# Tuning a nanobody against an HTH cro/C1-type domain

A phenylalanine at the end of a helix lies beneath two loops of the starting nanobody, offering a broad hydrophobic face amid charged neighbors. It belongs to the target, an HTH cro/C1-type domain-containing protein from Alphaproteobacteria. All structures and effects here come from computer prediction rather than measurement.

Target sequence: MNQMRHIRTAILCISQKAMAEIVGRDQATISRWESGELDPSRREMERIRCHAMARGKPWDDAWFFDPPPAMADRKVVAA

Starting nanobody: EVQLVESGGGLVQPGGSLRLSCAASGFTLDDYIMAWFRQAPGKEREGVSGILSGFGAAYYADSVKGRFTISSDNAKNTVYLQMNSLRPEDTAVYYCARIDRNLLRARRSDAYDYWGKGTLVTVSS

Backbone model:
Amino acid sequence: MNQMRHIRTAILCISQKAMAEIVGRDQATISRWESGELDPSRREMERIRCHAMARGKPWDDAWFFDPPPAMADRKVVAA
Amino acid sequence: EVQLVESGGGLVQPGGSLRLSCAASGFTLDDYIMAWFRQAPGKEREGVSGILSGFGAAYYADSVKGRFTISSDNAKNTVYLQMNSLRPEDTAVYYCARIDRNLLRARRSDAYDYWGKGTLVTVSS
């Protein structure tokens, strides 16, 4: 699907409900992020970053722009 | 009116460094994605790096990771591209571009609606 689903499921390993609680939104909002219908706000992205860093996990802001690993197999090598 | 003016290009030897600037006018950088694209003769325009200016999140093409750094100075309404360890294959016209925030389309040149005129970077011995 997209990078927001990858961050939630593969990097943070949390439910949509848990992500919603982290950013102060509802589960429907998370679903819309993951469909590409809605982008997270700056404040919401900051909360995700802070949550990941509080768990002692290496964090890379570029993940907000990166395609999921499954989509990376389809990346055109000569970009 | 929206204007993007690139500067800082030039001729440099392999291994050298250049710093490109993109001075923006007609808007503030805040919730926009600003990006650098480049086009070498005979090649398609390709994404180099982009930044969500207010937040500071940035991305890089694999070919430039570790060598190039994008940054913004919102007080000066300017985006920079620091290019280190330059190689002949980095030779291109470099363009600054702007799009409304759209994380999934930020790497796509056809998504950008405002473009500068470009600045030439030549890396040659």

Residues are numbered sequentially along each chain, not by an antibody scheme. The phenylalanine is target F65, covered by the binder's A57 and Y59 from CDR2 and L103 and A106 from CDR3. Binder F55 lies against target R42, M45, E46, R49 and F64, while binder D31 and R107 form salt bridges with target R42 and D66, respectively.

Every mutation is in the binder, and each mutant is compared with its parent, the best design so far.

## CDR3 and its CDR1 neighbor

If R101T+R107Y is tested, it should come out behind the parent. R101 only brushes the target from D39 to M45, whereas R107 pairs with target D66. The mutant has no reliable pose. Losing the salt bridge may matter, but the two mutations cannot be separated.

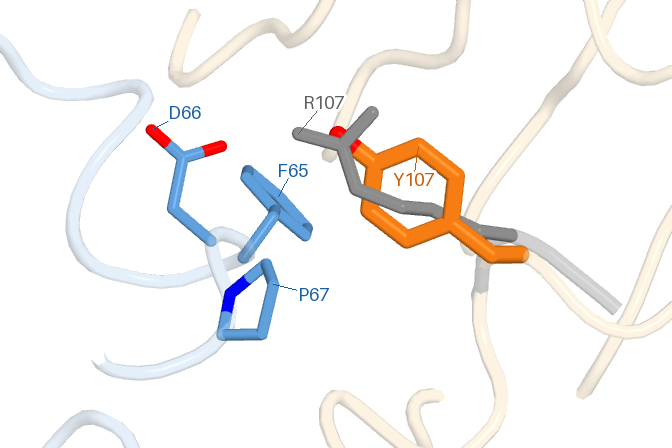
R107Y overlaid on the parent's pose near target F65, D66 and P67, with the old side chain gray, the new one orange and target residues blue. Only one of the repeated predictions is pictured each time, with dashes for its possible hydrogen bonds; the description keeps to bonds found in a majority of the models.

As a result of L104G, predicted affinity increases. The CDR3 leucine rests against target N2 and Q3, while glycine merely grazes Q3 and D39. Lost packing does not explain a gain, though the leucine may fit awkwardly in this version of the loop. This mutant becomes the parent.

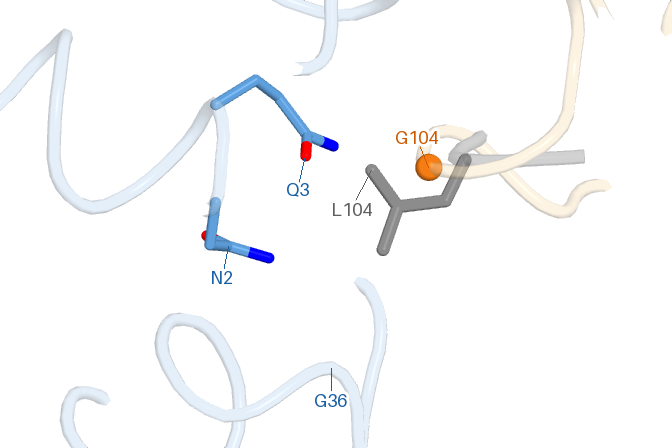
L104G beside target N2, Q3 and G36.

If G104W+R107L is applied, binding is expected to go down. Tryptophan reaches target N2 and G36, and binder L103 gains a backbone hydrogen bond to Q3. However, L107 trades the D66 salt bridge for packing on target P67. The new contacts apparently do not compensate, and the parent stays.

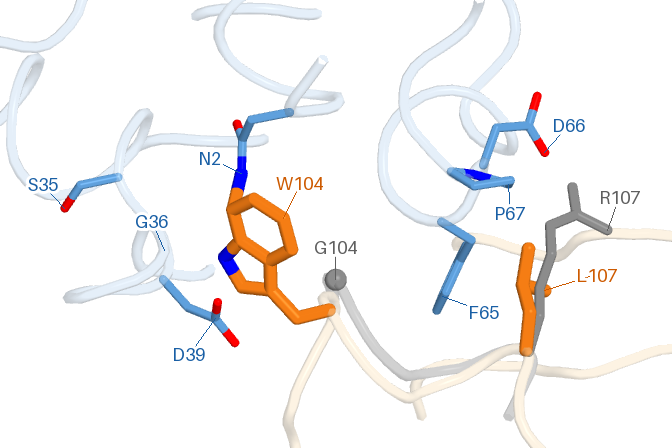
G104W+R107L with target N2, G36, D66 and P67.

If I33T+R107N is introduced, modelled binding weakens. In the parent, I33 of CDR1 leans on target F65 and R107 pairs with D66. The mutant gives up both hydrophobic surface and positive charge, and its placement becomes uncertain. Either loss could be responsible.

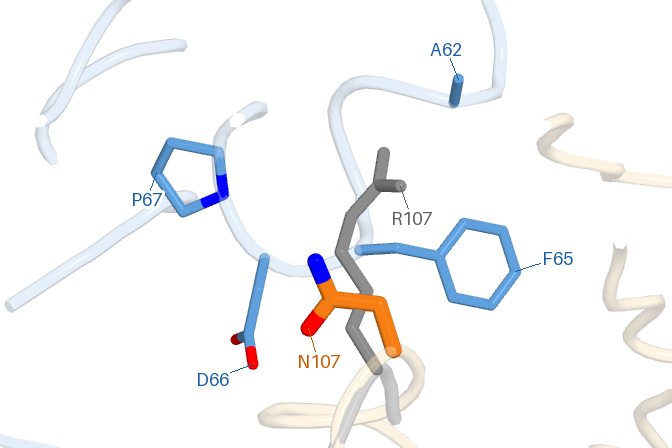
R107N near target F65, D66 and P67.

N102K should come out far behind the parent. N102 in CDR3 hardly touches target D39, and lysine might seem a natural partner for that acid, yet no dependable complex emerges. The position may lack room for a long side chain, whatever its charge.

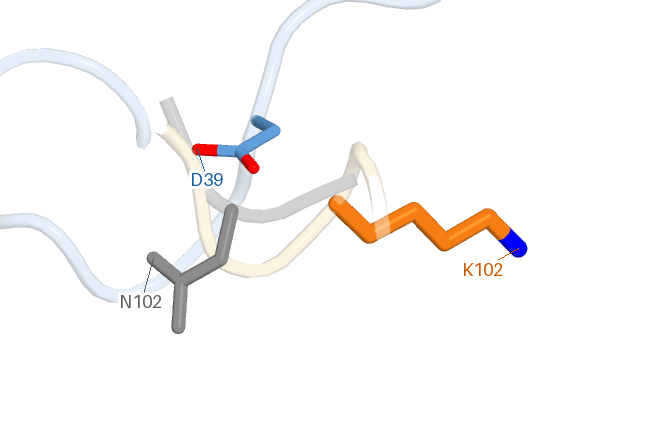
N102K overlaid on the parent's pose next to target D39.

## CDR2 against the R42–R49 helix

With F55M, predicted affinity rises. Methionine keeps the packing on target R42, M45 and E46 and the backbone hydrogen bond to R49, but gives up the ring's packing on R49 and F64. Elsewhere, binder R107 gains a hydrogen bond to the backbone of target F65, while R101 loses one to P40 and A106 eases off F65. A flexible hydrophobic chain may follow this helix more comfortably than a rigid ring. M55 is carried forward.

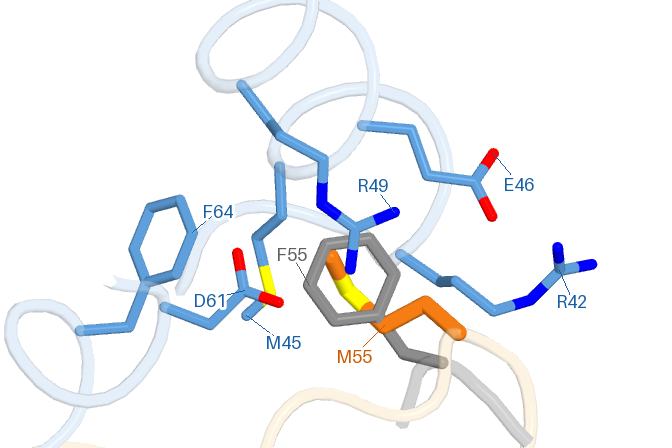
F55M against target R42, M45, E46, R49 and F64.

## Around F65, D66 and D39

Applying L103Y+R107M is expected to lower binding. Tyrosine still packs on target D39, M45 and F65, but loses leucine's contact with P40 and its backbone hydrogen bond to D39. M107 finds no lasting partner in place of F65 and D66. Binder L52 and A106 settle onto F65 and G54 bonds to R42 through the backbone, apparently without making up the difference.

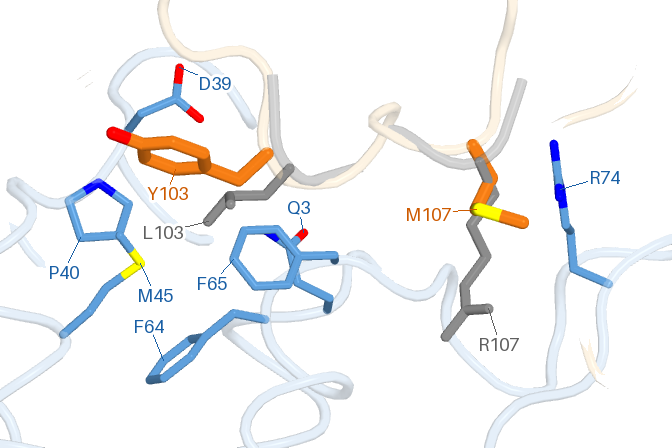
L103Y+R107M with target D39, P40, M45 and F65.

When R107H is introduced alone, modelled binding weakens. Histidine keeps the hydrogen bond to the backbone of target F65 and packs on that residue, but the D66 salt bridge disappears. Shorter and mostly neutral, it probably cannot replace arginine's charge pairing in this parent.

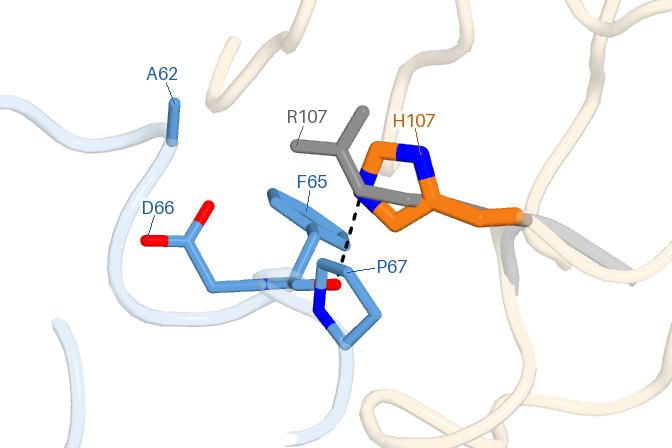
R107H beside target F65, D66 and P67.

R107V should land far behind the parent. Valine's side chain can supply neither the hydrogen bond to target F65 nor the salt bridge to D66, and the nanobody no longer docks convincingly. The contrast with histidine suggests that reach or hydrogen bonding counts here, besides charge.

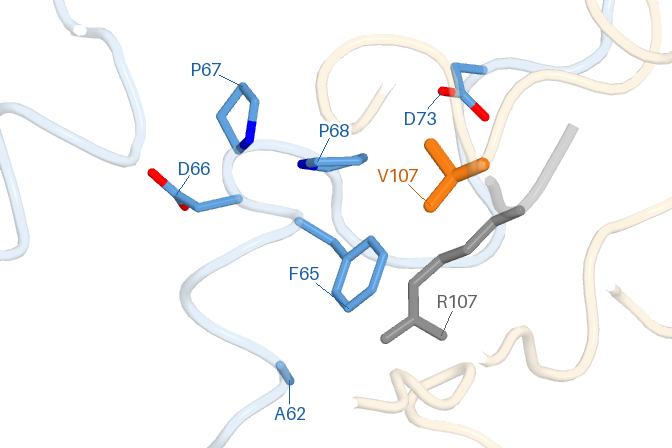
R107V near target F65, D66 and P67.

As a result of Y59E, predicted affinity drops sharply. The CDR2 tyrosine covers target A62 and F65, and the mutant yields no trustworthy pose. Glutamate removes an aromatic surface and brings negative charge toward target D61 and D66, both plausible costs.

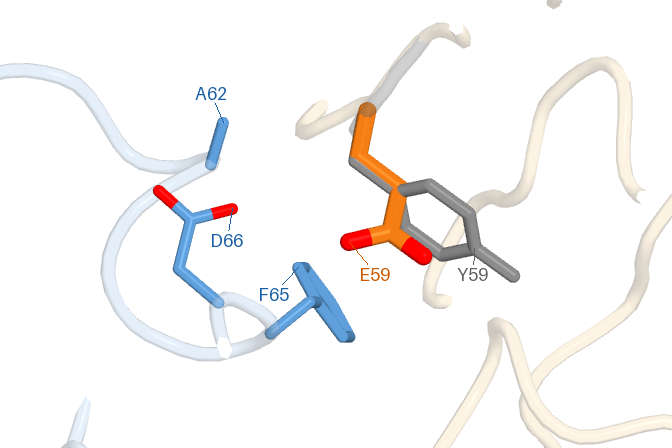
Y59E overlaid on the parent's pose with target A62, F65 and D66.

If L103Q+A106L is applied, binding is expected to fall steeply. L103 sits among target D39, P40, M45 and F65, while A106 just reaches F65. The mutant's binding mode is unresolved. A polar amide may suit that largely hydrophobic patch poorly, or leucine at 106 may crowd it.

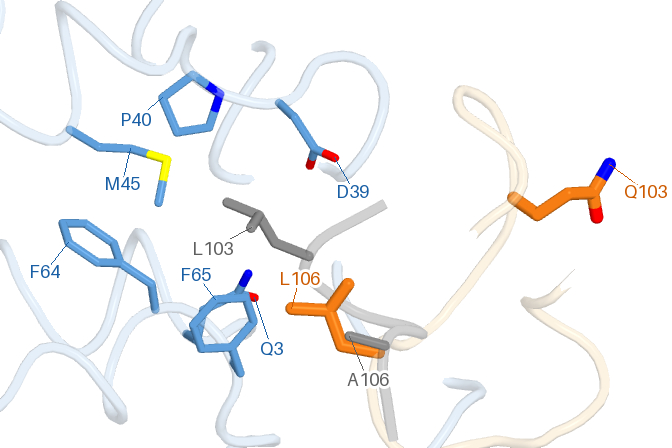
L103Q+A106L overlaid on the parent's pose near target D39, P40, M45 and F65.

Introducing N102G+L103A improves modelled binding. Both positions lose their backbone hydrogen bonds to target D39, and alanine packs only on F64 and F65. Meanwhile, binder R105 gains a salt bridge with D39, and D30 and L52 engage target R42, although Y59 slips off A62. Smaller side chains may let CDR3 reseat itself. The credit belongs to the pair, which defines the next parent.

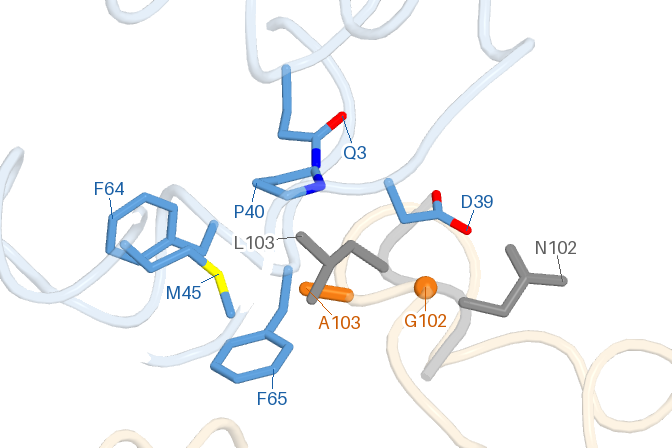
N102G+L103A among target D39, P40, M45, F64 and F65.

## From the R42 helix to the target's N-terminus

If M55D+R101H is tested, it should come out well behind the parent. M55 lies along target R42, M45, E46 and R49, and R101 now packs on D39 and S41. No credible pose remains. Aspartate would put an acid beside E46, and histidine would remove a positive charge near D39, so either could be at fault.

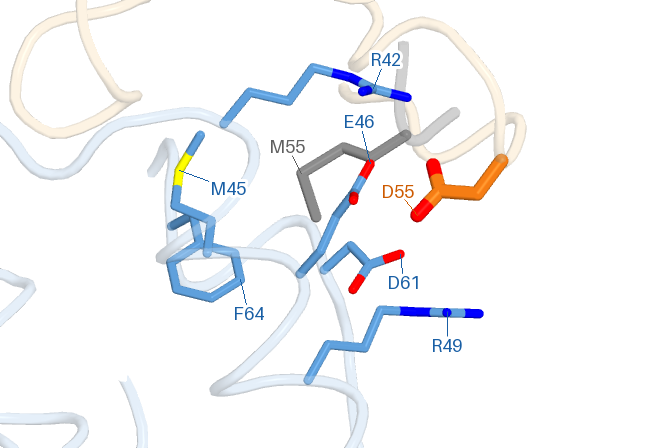
M55D with target R42, M45, E46 and R49.

As a result of G104L+R107H, predicted affinity increases. Where glycine skims target Q3 and F64, leucine packs on Q3, M4, D39 and P40 and makes backbone hydrogen bonds to Q3 and D39. H107 leaves F65 and D66 for P67. Binder A103 shifts from F64 to M45, and D30 loses its bond to R42.

This pair is kept, even though removing L104 helped earlier and R107H alone hurt. The trimming at 102 and 103 may let leucine find a better seat, so a mutation's effect seems to depend on the loop around it.

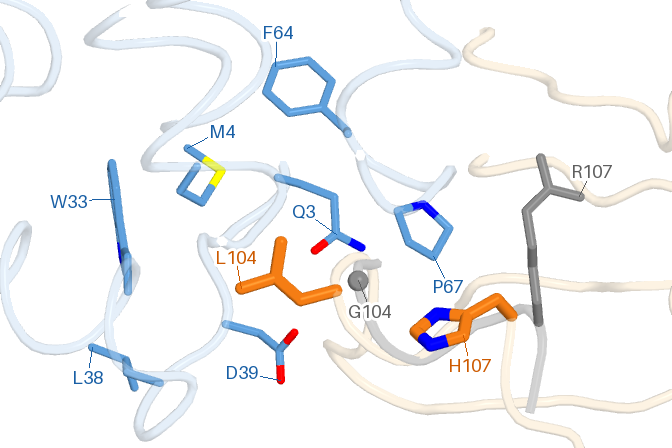
G104L+R107H with target Q3, M4, D39 and P67.

## Glycines in CDR2 and CDR3

If G56D is applied, binding is expected to go down. The CDR2 glycine lies just within reach of target R49 and D61. Aspartate keeps only a faint contact with D61, although binder G54 gains a backbone hydrogen bond to R42. Charge repulsion or lost backbone freedom could explain the decline.

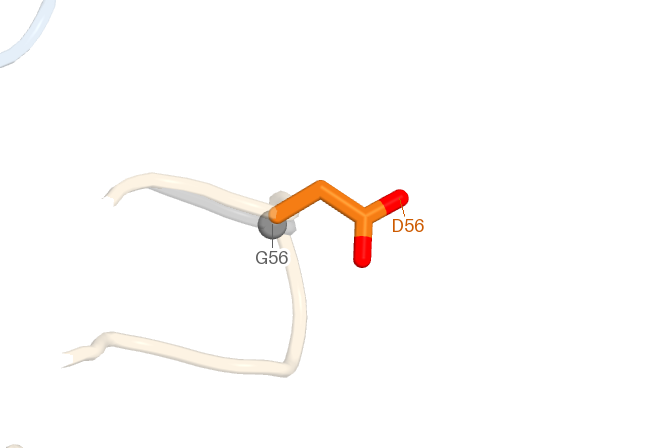
G56D, with no target residue close enough to be drawn.

With G56F+G102L, modelled binding weakens greatly. The glycines make only glancing contacts, G56 with target R49 and D61 and G102 with D39, yet the bulkier mutant has no settled pose. One or both may be needed for loop shape or clearance.

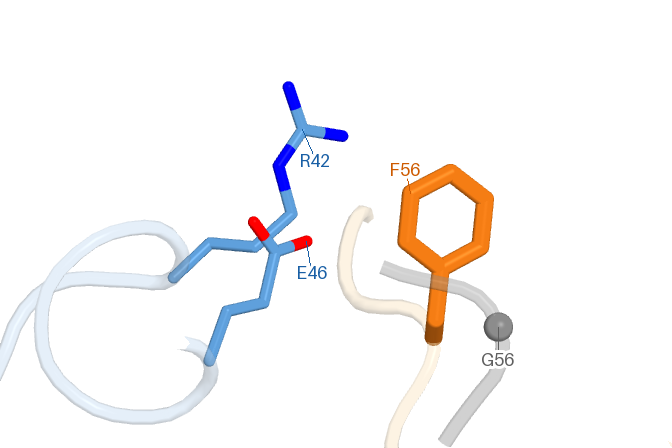
G56F near target R42 and E46.

G102N should come out far behind the parent. It restores the starting asparagine where glycine skirts target D39, and the complex can no longer be placed with confidence. Asparagine is tolerated in earlier parents, so the loop carrying A103, L104 and H107 appears to depend on glycine's small size or flexibility.

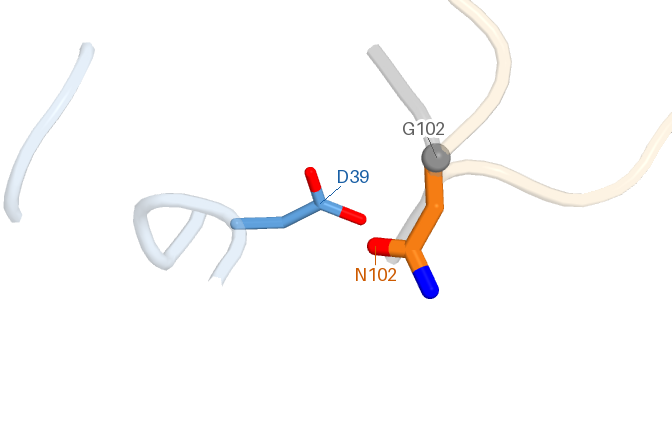
G102N next to target D39.

## The assembled interface

The best design overall is the parent produced by G104L+R107H. It differs from the start by F55M+N102G+L103A+R107H and is predicted to bind far better, with a confidently modelled interface.

Final nanobody: EVQLVESGGGLVQPGGSLRLSCAASGFTLDDYIMAWFRQAPGKEREGVSGILSGMGAAYYADSVKGRFTISSDNAKNTVYLQMNSLRPEDTAVYYCARIDRGALRAHRSDAYDYWGKGTLVTVSS

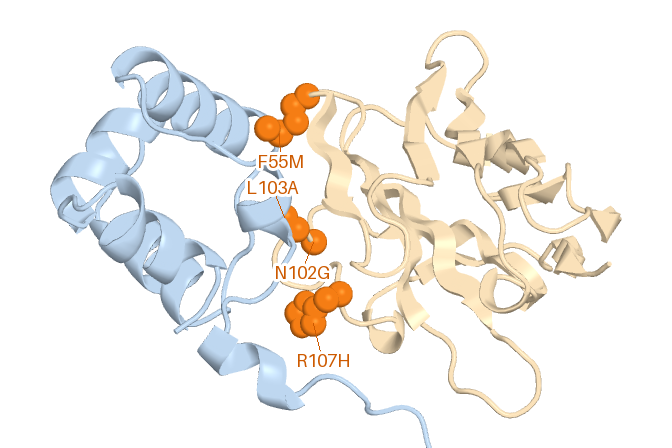
The final complex, with the target pale blue, the binder pale orange and side chains that differ from the start as orange spheres.

The predictions favor hydrophobic cover for target F65, supplied by binder I33, A57, Y59, A103 and A106. Along the R42–R49 helix, they prefer methionine to phenylalanine at binder position 55, with L52 packing on R42 and D31 pairing with it. The target's acidic D39 and E44 are met by binder R105 and R101, respectively.

In CDR3, the favored combination is small residues at 102 and 103, followed by a leucine at 104 that reaches target Q3, M4, D39 and P40. Position 107 does best as an arginine paired with D66 in the earlier loops, while histidine on P67 is accommodated in the final one.

The predictions argue against acids at binder positions 56 and 59, valine at 107, and anything larger than glycine at 102 in the final loop. Aspartate at 55 and larger or polar replacements at 103 are also suspect, though these appear only alongside other mutations.